A minibinder against a PC4 domain-containing protein

The target was a transcriptional coactivator p15 (PC4) C-terminal domain-containing protein from the FCB group.

Target sequence: MGFFHYLNIMRCIMAEDSNLIASFQKNSQEEFRFSVTNFKGHEYADIRIFYEKDGDFFPSKKGITVSLDTWKDFKESFEKLETELQSRDLLPEDQADQDDA

Starting binder sequence: ESAPERLNRYMKMMLNLLEKYGESKEPGTGEVAREIYEMMERELKSIEKSAGPEMASLIVRLRNKLSQLKEPVEKLIEIIEEEARRRNQ

Predicted starting complex, target first:
Amino acid sequence: MGFFHYLNIMRCIMAEDSNLIASFQKNSQEEFRFSVTNFKGHEYADIRIFYEKDGDFFPSKKGITVSLDTWKDFKESFEKLETELQSRDLLPEDQADQDDA
Amino acid sequence: ESAPERLNRYMKMMLNLLEKYGESKEPGTGEVAREIYEMMERELKSIEKSAGPEMASLIVRLRNKLSQLKEPVEKLIEIIEEEARRRNQ
């Protein structure tokens, strides 16, 4: 295989972020990231604020880790929190739901 | 400049070096590429040794990238060194 074939493979690897699952902007310089991660041989879910520098993002110390052993409890608790926020009418409705009226 | 920022810069340096070789055919590019790859490996090991939990997702991403880069970088260096040997004929 030729030089440019391997160069293109390298370009694809450099652009890939397969451990980042979801992200959204917190402010102009920061975003929340949801990642699968490993620390000292243990895998966990990570929810963390990342900051931008020179076009790339780097982790901050502000975040939480959720062990895979407790993921079900975390998810159930998060869902209960969401249900309570909805019951208190604190979350905006989906734009599509509003259009039904 | 933190170690993760430096490692990211080395990866960009490697890509730029190899892209320029496609046109320039600069002798010695293979040796420089090998040196940059060793610098990348050294920086990642340093990050893994000293990092706390806030770095864990970045470390997984960087380790996966460096592992995936090993073969294409080795192949690129082999091609460069073979071309250099042929030019010495």

All structures and binding outcomes described here were predicted from modeled complexes, not measured.

The first design carried Q68W in binder helix 3, where glutamine had rested against target I13. The predicted effect on binding was neutral, and the parent sequence, meaning the best design so far, was retained. Tryptophan touched target E16 as well as I13, to no evident benefit.

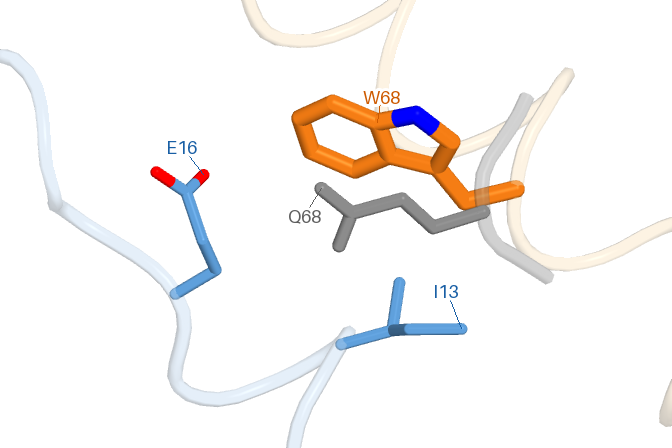
Q68W is shown with the old side chain in gray, the new one in orange, and target I13 and E16 in blue. In every panel, a dashed line is a polar contact in that particular model; some don't hold up in repeat predictions, and the text doesn't count them.

E54D shortened a helix 3 side chain lying against target K61. Relative to the parent sequence, predicted affinity stayed at baseline, and the mutation was set aside. Aspartate preserved both charge and contact, which probably made the two acids interchangeable.

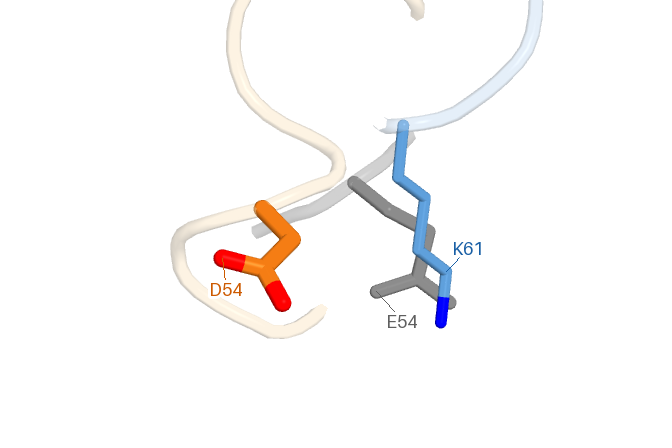
E54D is shown beside target K61, with the old binder superimposed on the new pose.

L69W replaced a helix 3 leucine seated against M10, I13 and M14 of a target helix. When it was introduced, modeled binding improved, and this design became the parent sequence. Tryptophan kept those partners and hydrogen-bonded to the backbone of target M10. Its broad ring and NH donor plausibly suited this nonpolar patch.

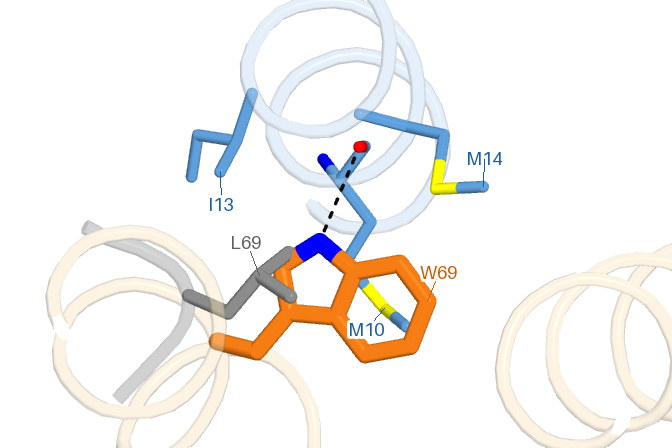
L69W is shown with target M10, I13 and M14.

The next design paired E19K with W69I. In helix 1, E19 had touched target L7 and formed a salt bridge with target R11, while W69 covered the M10 patch. Per the model, the pair probably lowered affinity, and it was dropped. Lysine only grazed target L7, and isoleucine kept the packing without the hydrogen bond. Binder R61 also lost its salt bridge to target D17. Any of these losses could have contributed.

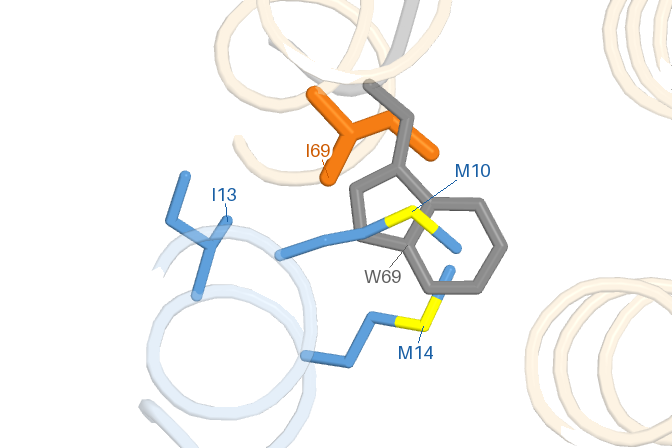
W69I is shown with target M10, I13 and M14.

P72K replaced a helix 3 proline that contacted target Y6 and M10. Its computed effect on binding was neutral, so proline stayed. Lysine also reached target I9, but binder E19 lost its packing on target L7 and R11, perhaps offsetting the gain.

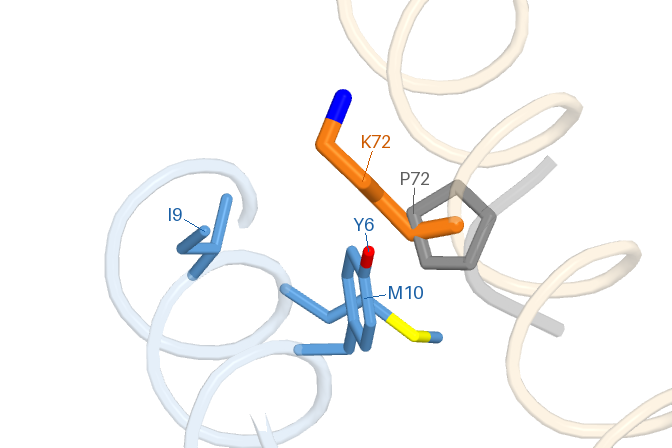
P72K is shown with target Y6, I9 and M10.

M11Y and K65L were made together. In helix 1, M11 had touched target M14; in helix 3, K65 had lain along target I13 and M14 and hydrogen-bonded to the target backbone at M14 and E16. Predicted affinity remained level with the parent sequence, and neither mutation was kept. Tyrosine made only glancing contact and leucine retained just target I13, suggesting that the lysine's hydrogen bonds were dispensable here.

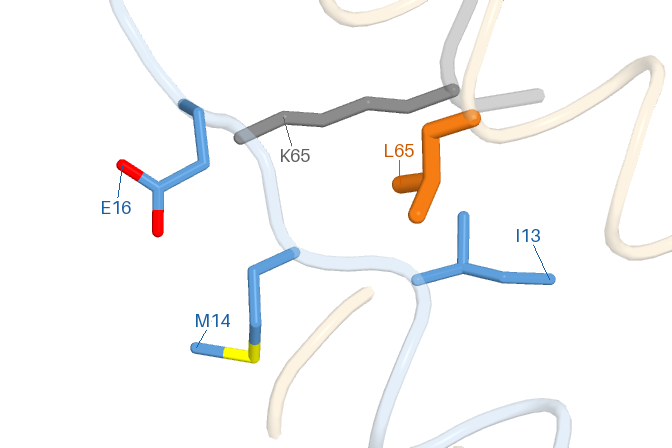
K65L is shown with target I13, M14 and E16.

W69L and K75P altered the tryptophan on the target's M10 patch and a helix 3 lysine against target Y6. With both introduced, predicted binding weakened greatly, and the design was discarded. No reliable bound arrangement emerged. Leucine 69 had been tolerated in the starting binder, so the likelier cause was the new proline, which lacks the backbone NH that stabilizes a helix.

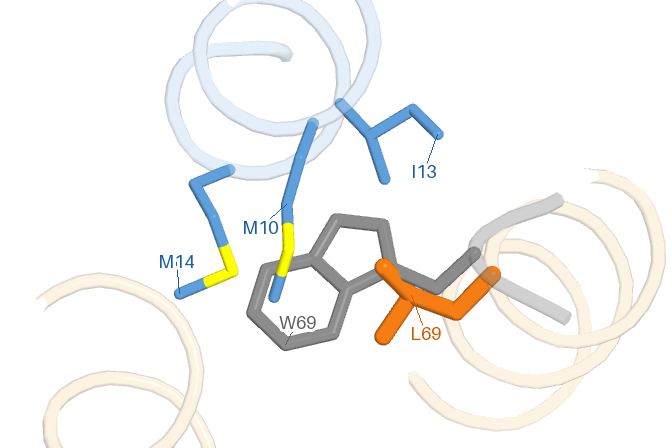
W69L is shown with target M10, I13 and M14.

N8V and L18W both lay in helix 1. N8 had hydrogen-bonded to target D56 and touched target F58, while L18 met only target M10. The model indicated a large boost in affinity, and this design became the parent sequence. Valine rested against target D56 and F58, and tryptophan spanned target F3, L7 and M10, probably burying more nonpolar surface. Binder helix 3 also gained hydrogen bonds to target N19 and T37.

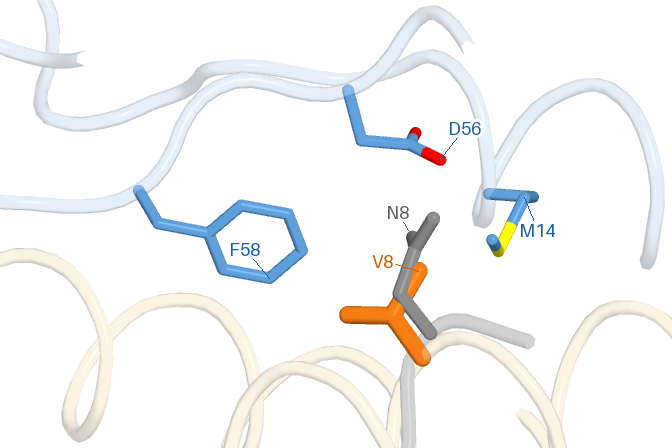
N8V is shown with target M14, D56 and F58.

W18L then removed the ring spanning target F3, L7 and M10, leaving binder V8 in place. The predicted effect was unfavorable for binding, and tryptophan was retained. Leucine reached only target M10, and the hydrogen bonds to target N19 disappeared. The reversal isolated a benefit from W18, probably its greater reach, without excluding one from V8.

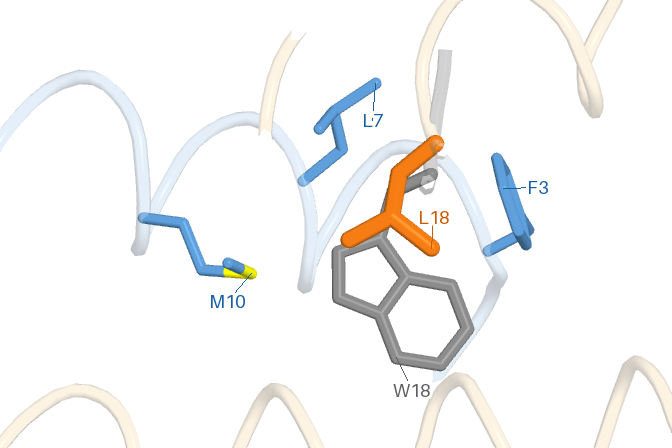
W18L is shown with target F3, L7 and M10.

R61Q and K65M removed two positive charges from helix 3. R61 had formed a salt bridge with target D17 and a hydrogen bond with target N19, and K65 had bonded to the target backbone at M14 and E16. Against the parent sequence, computed affinity fell sharply, and both were dropped. Glutamine merely brushed target E16 and D17, methionine kept only target I13, and binder A56 and S57 lost their backbone hydrogen bonds to the target. The earlier tolerance of K65L pointed to the arginine as the costlier loss, although R61Q was never tested alone.

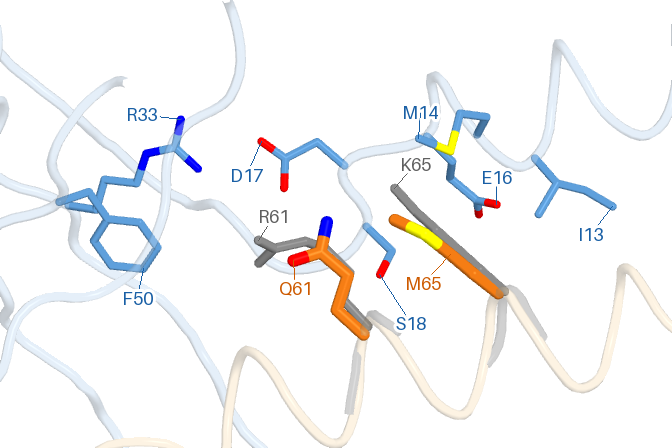
R61Q and K65M are shown with target residues including I13, M14, E16 and D17.

M55R changed a helix 3 methionine that leaned on target P59. When it was introduced, modeled binding weakened, so methionine stayed. Arginine scarcely met P59, and binder R61 lost its hydrogen bond to target N19. A charged group was probably a poorer partner for the nonpolar proline ring.

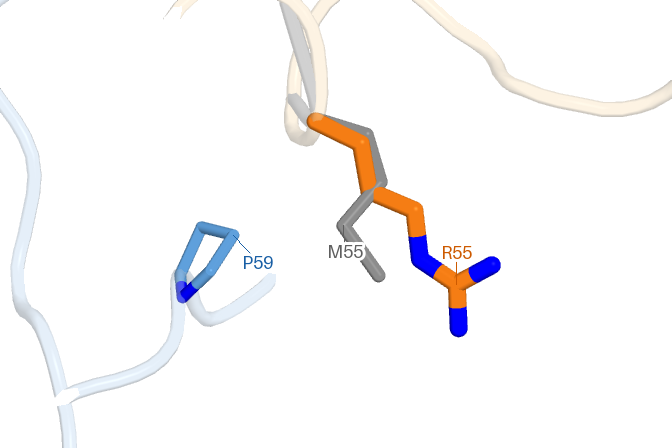
M55R is shown with target P59.

G52S and I80M changed a loop glycine that grazed target F39 and a helix 3 isoleucine against target F3. Per the model, they probably lowered affinity, and neither was kept. Serine remained marginal, methionine found no lasting partner, and binder W18 lost contact with target L7 and M10. Looser packing on the target helix was a plausible cause, though either mutation could have produced it.

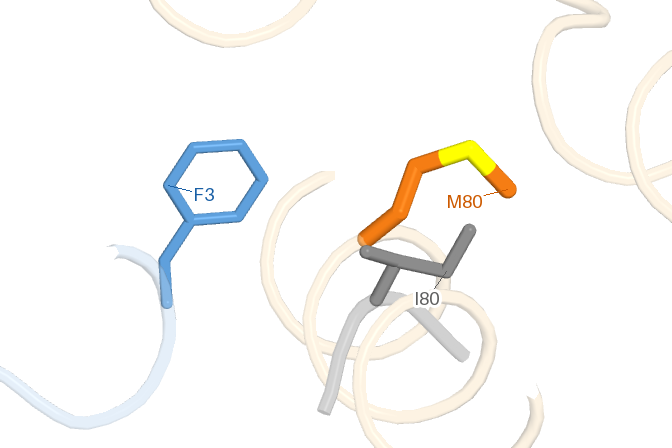
I80M is shown with target F3.

M14F and S57P came next. Binder M14, in helix 1, had only skimmed target M10, while the backbone of S57, early in helix 3, bonded to target N19 and T37. The predicted effect was favorable for binding, and both entered the parent sequence. Phenylalanine settled against target M10. Proline kept the bond to N19 and fitted against T37, D46 and F50 on the target's strands. Added packing at either site could have explained the gain.

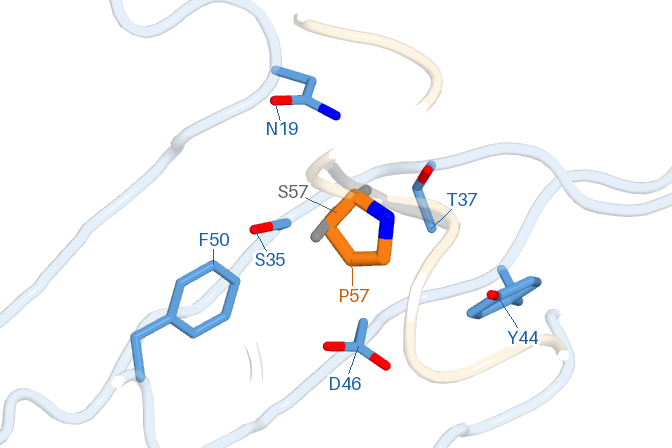
S57P is shown with target residues including N19, T37, D46 and F50.

P53E was combined with W69I. In helix 3, P53 had touched target F39, and W69 still covered target M10, I13 and M14. Predicted affinity held at the level of the parent sequence, which was retained. Glutamate kept F39 and added target Y44 and T65, with a backbone hydrogen bond to Y44. Isoleucine again packed without the tryptophan's hydrogen bond, so a gain and a loss may have canceled.

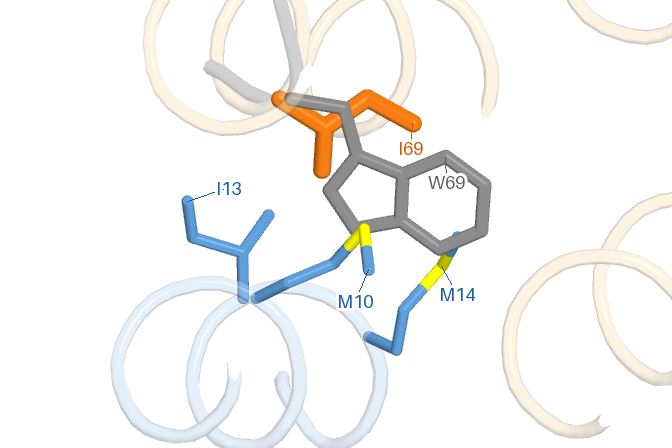
W69I is shown with target M10, I13 and M14.

E19V and L76F replaced the salt-bridge partner of target R11 and a helix 3 leucine against target F3 and Y6. With both introduced, binding was expected to weaken, and the design was set aside. Valine hardly reached target L7 or R11, and phenylalanine kept only F3. The lost charge pair was a plausible cause, as with E19K, but so was the lost contact with Y6.

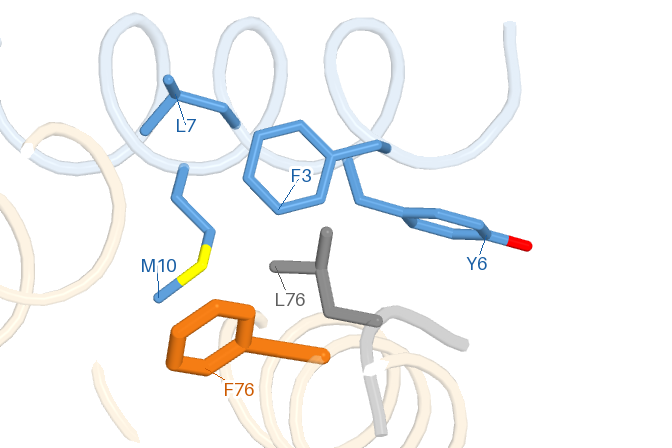
L76F is shown with target F3, Y6, L7 and M10.

P72K was tried again, now in a parent sequence whose proline contacted target Y6, I9 and M10. The model indicated a large fall in affinity, and proline was kept. The variant could not be placed reliably on the target, so no contacts explained the result. Its earlier neutrality suggested that tolerance depended on the rest of the binder, since changed at positions 8, 14, 18 and 57.

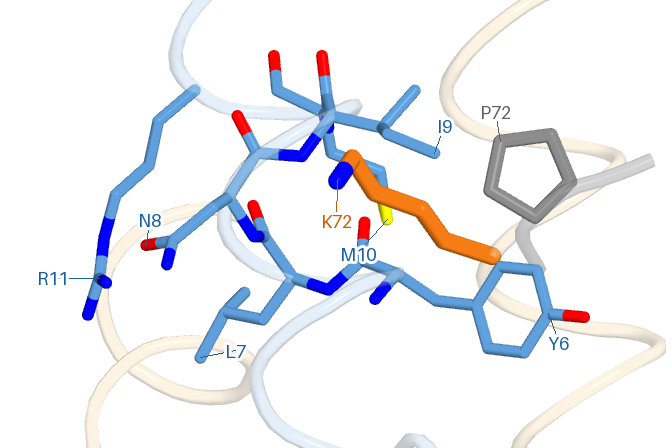
P72K is shown superimposed on the earlier design's pose, beside target residues Y6 through R11.

The best design overall carried N8V, M14F, L18W, S57P and L69W. It was predicted to bind far better than the starting binder, with a confidently modeled interface.

Final binder sequence: ESAPERLVRYMKMFLNLWEKYGESKEPGTGEVAREIYEMMERELKSIEKSAGPEMAPLIVRLRNKLSQWKEPVEKLIEIIEEEARRRNQ

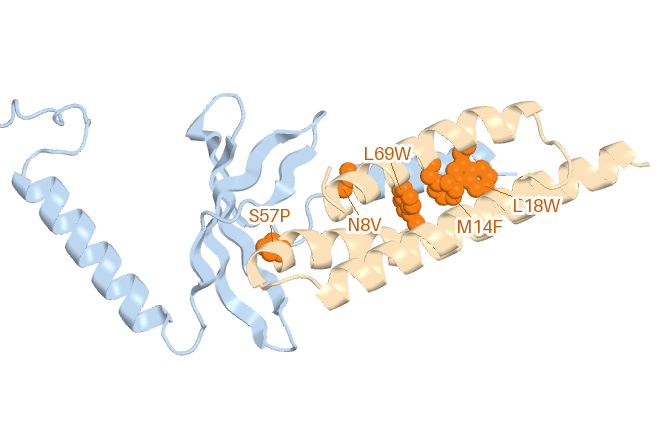
The final complex is shown with the target in pale blue, the binder in pale orange, and side chains that differ from the start as orange spheres.

The predictions favored broad nonpolar coverage of the target helix from F3 to M14. Tryptophans at binder positions 18 and 69 had the clearest support, each from a single mutation, and binder F14, P72, L76 and I80 lined the same helix. Along the target's strands, the favored binder offered nonpolar V8, M55 and P57, although V8 and P57, like F14, arrived only in paired mutations. Around this packing, the predictions favored keeping an acid at binder position 19 opposite target R11 and an arginine at 61 opposite target D17, again on evidence from pairs. They argued against shrinking binder W18, placing arginine at 55 or putting lysine at 72 in the final sequence and, less directly, against removing either of those salt bridges or introducing proline at 75.